# Shaping a minibinder for a thioredoxin-like protein

The target is a thioredoxin-like protein from a bilaterian animal, possibly one domain of a longer chain.

Target sequence: MSYMLPHLHNGWQVDQAILSEEDRAIVIRFGHDWDPTCMKMDEVLYSIAEKVKNFAVIYLVDITEVPDFNKMYELYDPCTVMFFFRNKHIMIDLGTGNNNKINWTMEDKQEMIDIVETVYRGARKGRGLVVSPKDYSTKYRY

Its binding site includes the N-terminal loop from Met1 to His9, a loop bearing Asp33 and Trp34, and a helical surface running from Pro36 to Tyr46.

The starting binder has 89 residues: GATAKVGDIDLKLTIPIPKDKDGNEFYAIFLELLIDGTSYRIKSPPSVDKTLEEVKASFVDVVRERLEASGMNDVADEIVAAVIEMQKQ

Predicted structure:
């Protein structure tokens, strides 16, 4: 079981991580390592990393240390999770109106696993947009 | 933050004072480990109403547990000792 998640320290490492896997999804948490919201998300990500290892790899990025993507991905929230497959950003319809990212703390471990698996399965079929198995519109309206 | 080295593993300890959503400060601790060119971080669990010494003590247990769970038993004692020493700085 992986209790330690790799941390990326510059934009080149982020680019390399996004390219790193032929057959697994890349999950990146962009945020602030010291922010309580991010720390909660990171505990969920730690807890699922082993369970999703056959179809996903999870990386952590501090957006102060690596500001290269902040404008491009609009990384203005304390904690953001994004998905990539074979060097492509994979969008997910969560019902929130923002298909590009998860920008809140998803506290339920099984819900995060289901999302990662959905991204993986859809991206493997060549989809750039997948539909979340659960609708989050009633929880987050933006 | 304080640094150390155990074998080929570089360590860096950082003790920030983040704020929760209500503006309350709490102590957090990071350990960064550089292993074969890959950086990892072990973080204290979220906690409120703990003193710095309580957070430091519980973090030592977290580090040991995560190193052992990651199959790093052979170096866990040395890394834990280094963390204790770095926490004094």
């Amino acid at each position: 079981m992986s209790y330690m998640l790799p941390h990326l320290h510059n934009g080149w490492q982020v680019d390399q991580a996004i390219l790193s896997e032929e057959d697994r999804a890349i999950v990146i948490r962009f945020g602030h390592d010291w922010d309580p919201t991010c720390m909660k998300m990171d505990e969920v990500l730690y807890s699922i990393a082993e369970k999703v290892k056959n179809f996903a790899v999870i990386y952590l990025v501090d957006i102060t240390e690596v500001p290269d993507f902040n404008k491009m991905y609009e990384l203005y929230d304390p904690c953001t999770v994004m998905f990539f497959f074979r060097n492509k950003h994979i969008m997910i319809d969560l019902g929130t109106g923002n298909n590009n990212k998860i920008n809140w703390t998803m506290e339920d471990k099984q819900e995060m696993i289901d999302i990662v698996e959905t991204v993986y399965r859809g991206a493997r079929k060549g989809r750039g947009l997948v539909v979340s198995p659960k609708d989050y519109s009633t929880k987050y309206r933006y | 933050g304080a640094t150390a080295k155990v074998g080929d593993i570089d360590l860096k300890l950082t003790i920030p004072i983040p704020k929760d959503k209500d503006g309350n400060e709490f102590y957090a601790i990071f350990l960064e480990l550089l292993i074969d060119g890959t950086s990892y971080r072990i973080k204290s669990p979220p906690s409120v109403d703990k003193t710095l010494e309580e957070v430091k003590a519980s973090f030592v247990d977290v580090v040991r547990e995560r190193l052992e769970a990651s199959g790093m038993n052979d170096v866990a004692d040395e890394i834990v000792a280094a963390v204790i020493e770095m926490q004094k700085q």

Each candidate makes swaps in the current lead, the best design so far. All structures and outcomes are predictions, with no laboratory measurements behind them. Below, target residues are labelled as such, and all others belong to the binder.

## The binder's sheet and its surroundings

The first candidate combines K43Q and P45L. Lys43, on strand 4, forms a salt bridge with target Asp42 and touches target Tyr46, but lies near the positive charge of target Arg29. Pro45, in the following loop, grazes target Glu43.

Predicted affinity rises sharply, and both swaps enter the current lead. Gln43 hydrogen-bonds to target Glu43 and the backbone of target Met39, while Leu45 makes little contact. Nearby, Arg41 gains a backbone hydrogen bond with target Leu5, though it now approaches target Arg29 itself. A neutral amide may suit this patch of mixed charges better than lysine, but either swap could contribute.

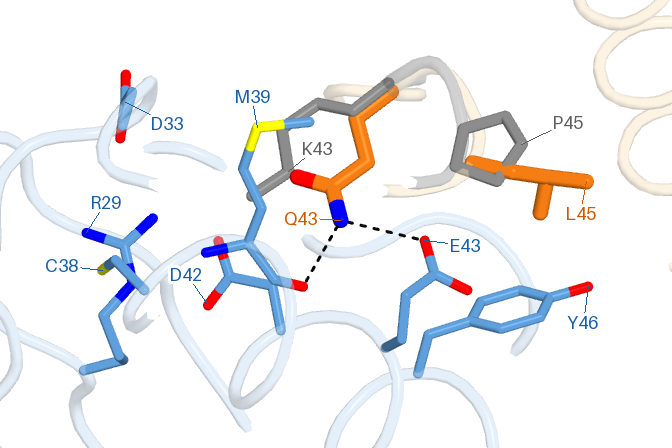
K43Q and P45L near target Arg29, Met39, Asp42 and Glu43, with old side chains gray, new ones orange and target residues blue. Throughout, dashed lines are the polar contacts of just the one model drawn; only those that persist from model to model count as bonds in the text.

Next come F30R and R66Q. Phe30, on strand 3, rests against target Asp33, Trp34 and Met39. Arg66, on helix 1, pairs with target Glu43 and leans on target Tyr46. This candidate underperforms in silico. Arg30 forms a salt bridge with target Asp33, Gln66 meets target Tyr3, and the binder shifts, drawing Phe26 and Ala28 off target Met39. The new charge pair probably cannot repay the lost contacts.

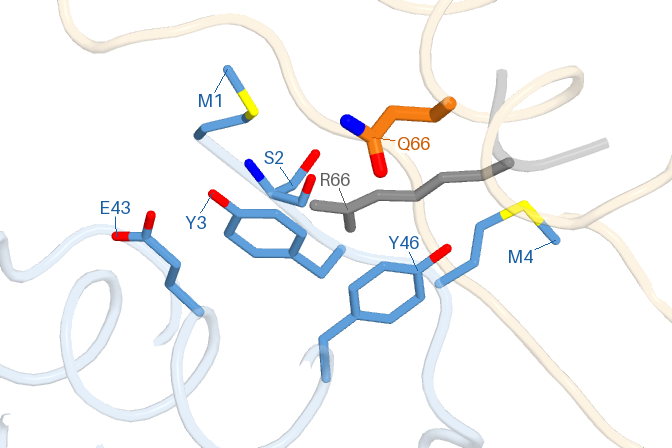
R66Q beside target Tyr3, Glu43 and Tyr46.

E32L and Y40L alter neighbouring strands. Glu32 hydrogen-bonds to target His7 and His9, while Tyr40 covers target Met1, Met4 and Pro6. Predicted affinity falls steeply, and no reliable binding pose emerges. Leucine offers neither side-chain hydrogen bonds nor a broad ring, and this loop may need both.

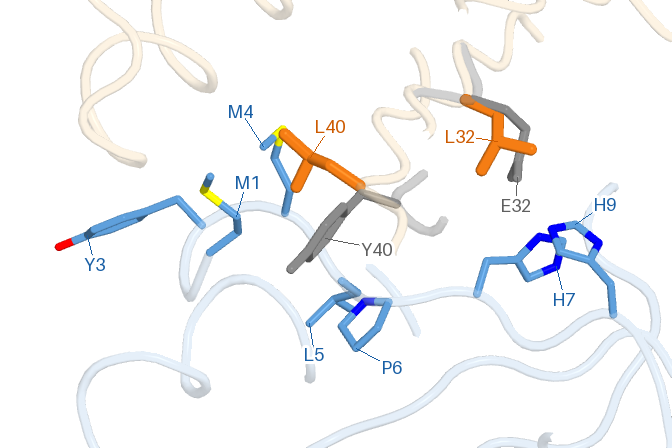
Y40L and E32L, overlaid on the lead's pose, near target Met4, Pro6, His7 and His9.

In P16L with V62I, the proline on strand 2 only brushes target Trp34, and the valine on helix 1 has no lasting target contact. The pair comes out ahead in the prediction and joins the current lead. Neither new side chain adds contacts, although Leu45 now settles against target Glu43. The contacts leave the gain largely unexplained; replacing proline, which lacks a backbone NH, might steady the strand.

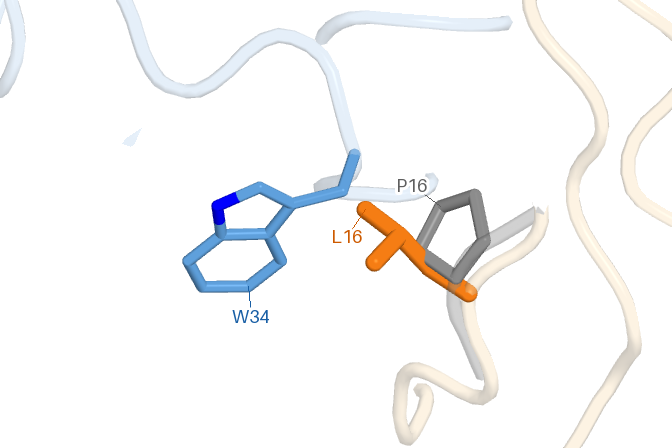
P16L next to target Trp34.

A28T and S39N replace small strand residues. Ala28 sits against target Met39, while Ser39 pairs backbones with target His7 and hydrogen-bonds to target His9. The candidate lands far behind in the prediction, with no dependable placement on the target. One or both positions may lack room for a larger side chain.

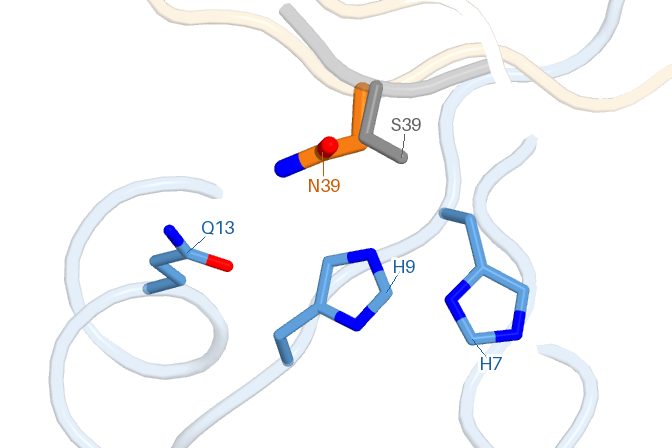
S39N near target His7, His9 and Gln13.

L16I and D20S act at the rim, where Leu16 skims target Trp34 and the loop residue Asp20 skims target Pro36. Predicted affinity falls. Ile16 contacts the tryptophan more fully, but Ser20 makes no steady contact, and Arg41 loses a salt bridge to target Asp42. Closer packing at one spot need not improve the whole interface.

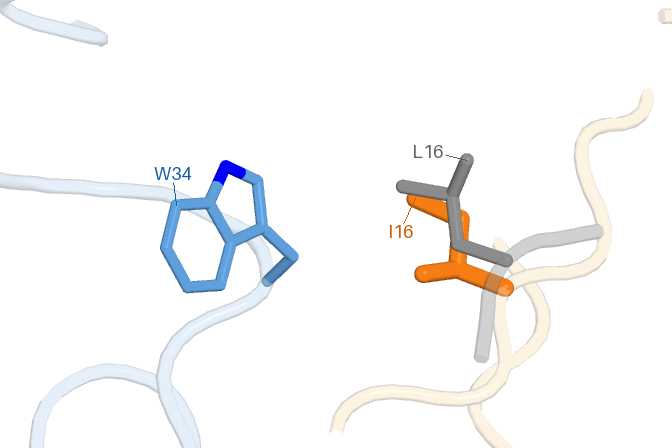
L16I alongside target Trp34.

E32D and R66K preserve charge. Glu32 reaches target His7 and His9, and Arg66 reaches target Glu43 and Tyr46. The candidate comes out behind in the prediction. Asp32 loses hold of the histidines, and Lys66 lies against target Tyr3 instead. Reach and geometry seem to matter here, beyond charge alone.

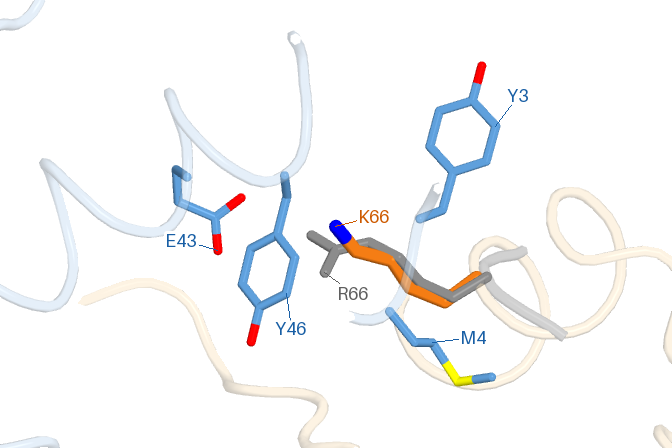
R66K among target Tyr3, Glu43 and Tyr46.

## Around target Trp34 and the adjoining helix

Q43P and L45P put prolines where Gln43 hydrogen-bonds to target Met39 and Glu43, and where Leu45 touches that same glutamate. The candidate underperforms badly in silico. Pro43 meets target Asp33, Pro45 merely grazes target Met39, and Phe26 and Ala28 lose their packing on that methionine. Proline cannot donate glutamine's hydrogen bonds and may also distort the strand.

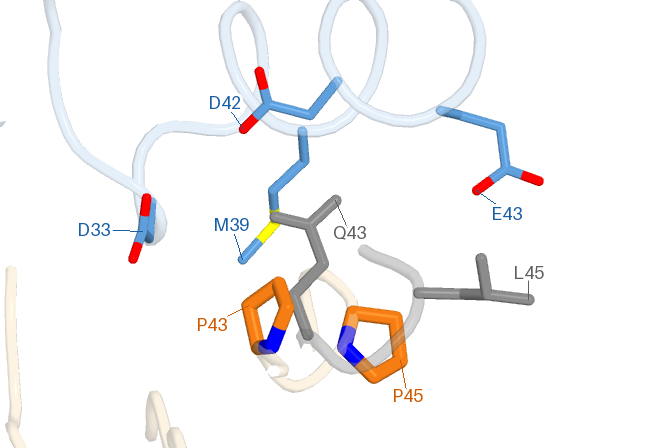
Q43P and L45P near target Asp33, Met39 and Glu43.

F30Y adds a hydroxyl to the ring lying against target Asp33, Trp34 and Met39, while R66Q removes the charge paired with target Glu43. Predicted affinity drops sharply. Tyr30 has no stable target contact, Gln66 makes only glancing ones, and Gln43 loses its bond to the backbone of target Met39. Separate parts of the interface appear to loosen together.

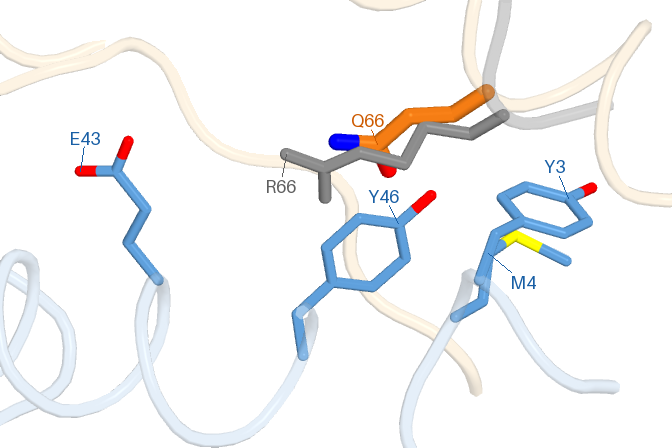
R66Q with target Tyr3, Met4, Glu43 and Tyr46.

Another candidate couples R66Q with P18K. The loop residue Pro18 rests on target Trp34, and Arg66 holds target Glu43 and Tyr46. The prediction puts it far behind the current lead. Lys18 still touches the tryptophan, but Gln66 moves to target Tyr3 and Phe26 leaves target Met39. The missing salt bridge and a more flexible loop are both plausible costs.

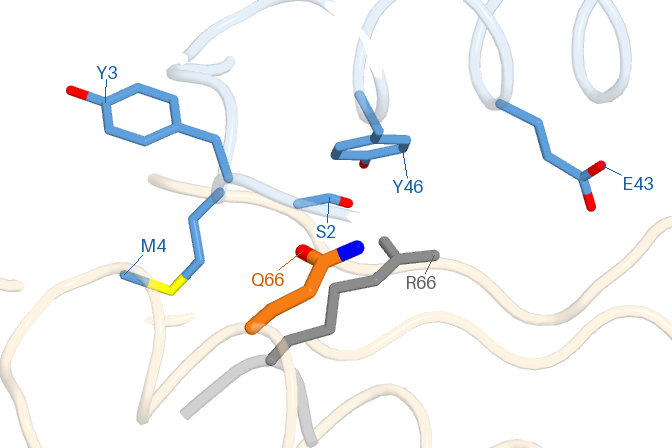
R66Q in the vicinity of target Tyr3, Glu43 and Tyr46.

F30Y now accompanies L45E. Phe30 spans target Asp33, Trp34 and Met39, and Leu45 lies against target Glu43. A large fall in predicted affinity follows. Tyr30 keeps only the tryptophan contact, and Glu45 brings a negative charge close to target Glu43, which probably repels it.

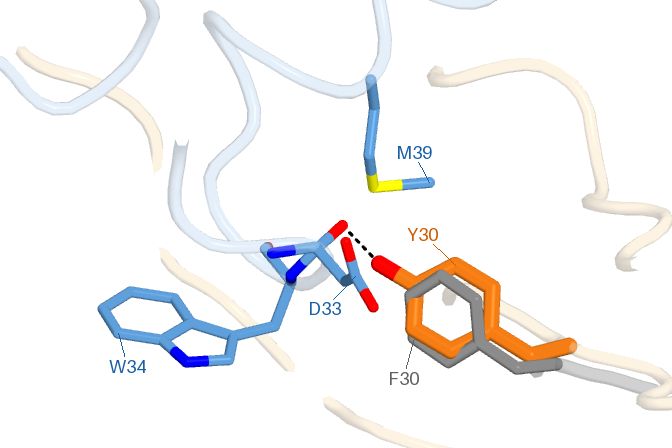
F30Y facing target Asp33, Trp34 and Met39.

The same swap at the ring beside target Trp34, F30Y, is paired with L67A, which trims a helix residue in faint contact with target Met4. This candidate underperforms by a wide margin in silico. Tyr30 hydrogen-bonds to the backbone of target Asp33 and Trp34 but loses target Met39, and Ala67 has no steady contact. Every Tyr30 candidate lacks the ring's methionine contact, suggesting that the hydroxyl fits poorly, though none tests it alone.

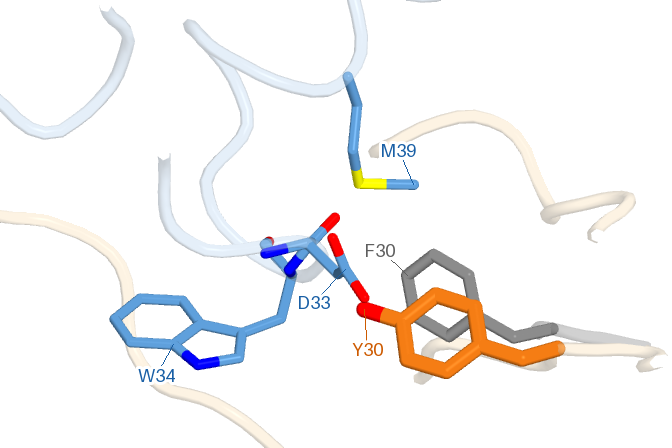
F30Y with target Asp33, Trp34 and Met39 around it.

L16D and P18A both border target Trp34, which Leu16 brushes and Pro18 presses against. Predicted affinity declines. Asp16 makes no lasting contact and Ala18 hardly reaches the ring, although Asp20 gains packing against target Pro36. The tryptophan likely prefers more nonpolar surface than this pair supplies.

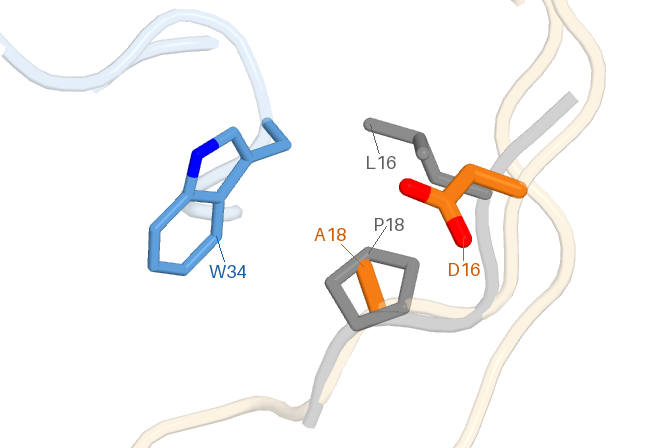
P18A and L16D beside target Trp34.

S44M and L45N change the loop after strand 4, where Ser44 grazes target Met39 and Leu45 contacts target Glu43. The pair comes out far behind in the prediction. The new side chains make much the same contacts, yet Phe26 and Gln43 both let go of target Met39. The cost may be indirect, through a change in loop shape.

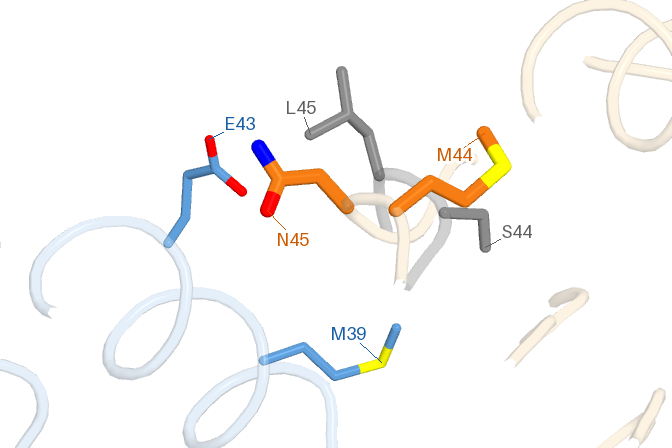
L45N and S44M near target Met39 and Glu43.

In the same loop, L45Y and P46E replace residues resting on target Glu43 and Met39, respectively. Predicted affinity falls a long way. Tyr45 turns to target Met39 and Lys40, Glu46 finds no steady partner, and Gln43 trades its hydrogen bond to target Met39 for one to target Asp42. Phe26 also loses the methionine, so the rearranged loop seems to disturb its neighbours.

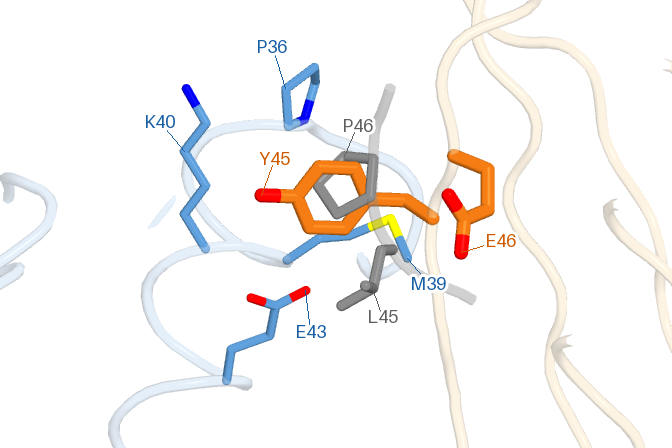
L45Y and P46E by target Pro36, Met39, Lys40 and Glu43.

## Along the target's N-terminal loop

R41F and M72F introduce aromatic rings. Arg41 forms salt bridges with target Asp33 and Asp42, despite nearby target Arg29, and the loop residue Met72 touches target Met1. The candidate underperforms in silico. Phe41 keeps the backbone bond and packing but cannot form salt bridges, while Phe72 gains target Met4 as Leu33 loses it. Arginine's charge pairs probably outweigh the repulsion it faces.

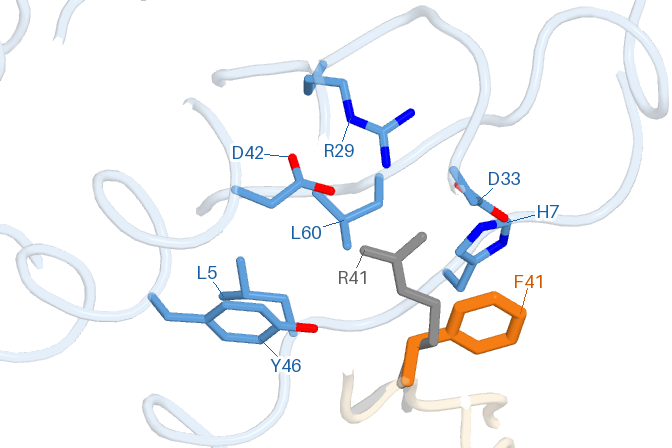
R41F among target Leu5, His7, Arg29, Asp33 and Asp42.

Y40E and I42S make strand 4 more polar. Both original residues lie against target Met4, and Tyr40 also covers target Met1 and Pro6. Predicted affinity plunges, and the complex cannot be modelled with confidence. A carboxylate and a small hydroxyl are likely poor partners for this nonpolar patch.

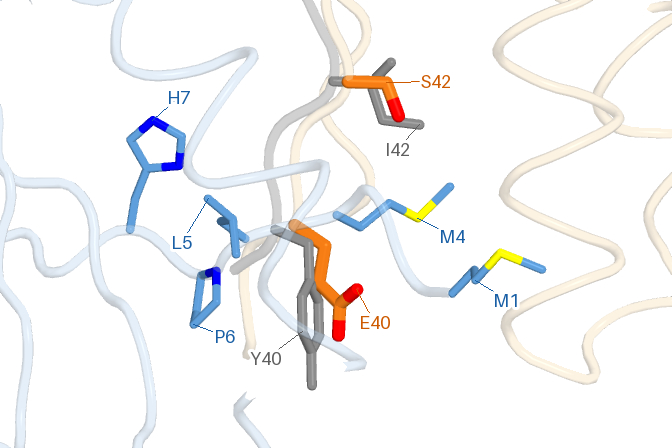
Y40E and I42S near target Met1, Met4 and Pro6.

Y40A and M72V shrink the side chains that share target Met1, including the ring over target Met4 and Pro6. The candidate trails far behind in the prediction. Ala40 retains only target Met4, and Val72 has no persistent contact. Being nonpolar appears insufficient without the size to cover the patch.

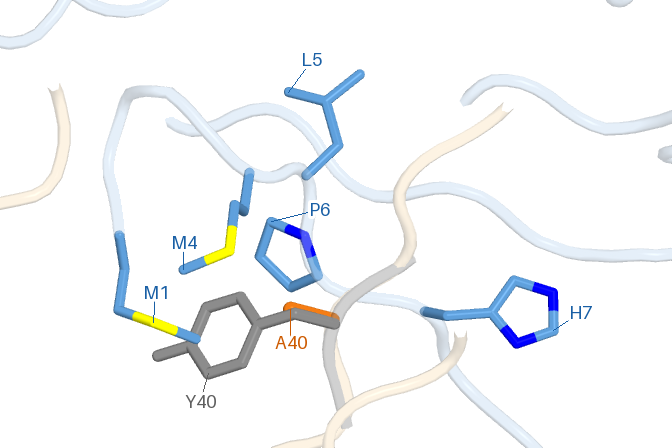
Y40A opposite target Met1, Met4 and Pro6.

R66F and S70V sit on helix 1, where Arg66 engages target Glu43 and Tyr46, and Ser70 lightly touches target Met1, Tyr3 and Met4. The pair underperforms heavily in silico and yields no trustworthy pose. Losing the salt bridge or crowding the target's N-terminus could be responsible.

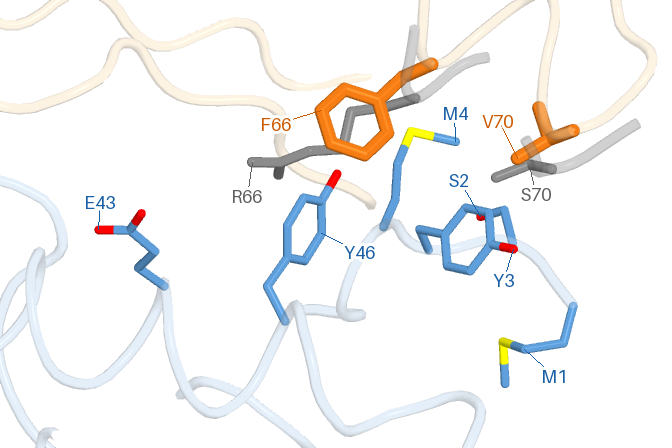
R66F and S70V near target Tyr3, Met4, Glu43 and Tyr46.

## The whole interface

The best design carries P16L, K43Q, P45L and V62I. Its interface is modelled with confidence, and it comes out far ahead of the starting binder in the prediction.

Final sequence: GATAKVGDIDLKLTILIPKDKDGNEFYAIFLELLIDGTSYRIQSLPSVDKTLEEVKASFVDIVRERLEASGMNDVADEIVAAVIEMQKQ

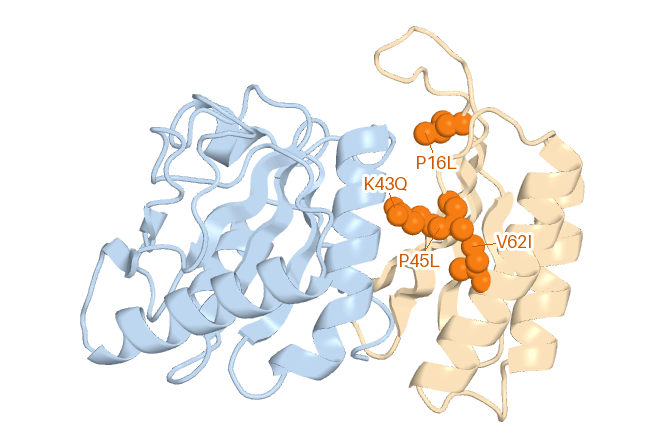
The final complex, with the target pale blue, the binder pale orange and side chains that differ from the start as orange spheres.

Because the swaps come in pairs, preferences at single positions remain inferences. Along the target's N-terminal loop, the predictions favor backbone pairing through Ser39 and Arg41, with Glu32 long enough to reach target His7 and His9. They also favor broad hydrophobic cover from Tyr40, Ile42 and Met72.

Around target Trp34 and Met39, the favored surface is nonpolar: Pro18, Phe26, a small Ala28, Phe30 and Pro46. The target's acidic residues are best met by arginines at 41 and 66 and a neutral hydrogen-bonding Gln43, with Leu45 alongside.

The predictions argue against shrinking position 40, adding polarity at 30, replacing either arginine, placing proline at 43 or setting an acid beside target Glu43. They also disfavor new contacts gained at the expense of the existing packing around target Met39.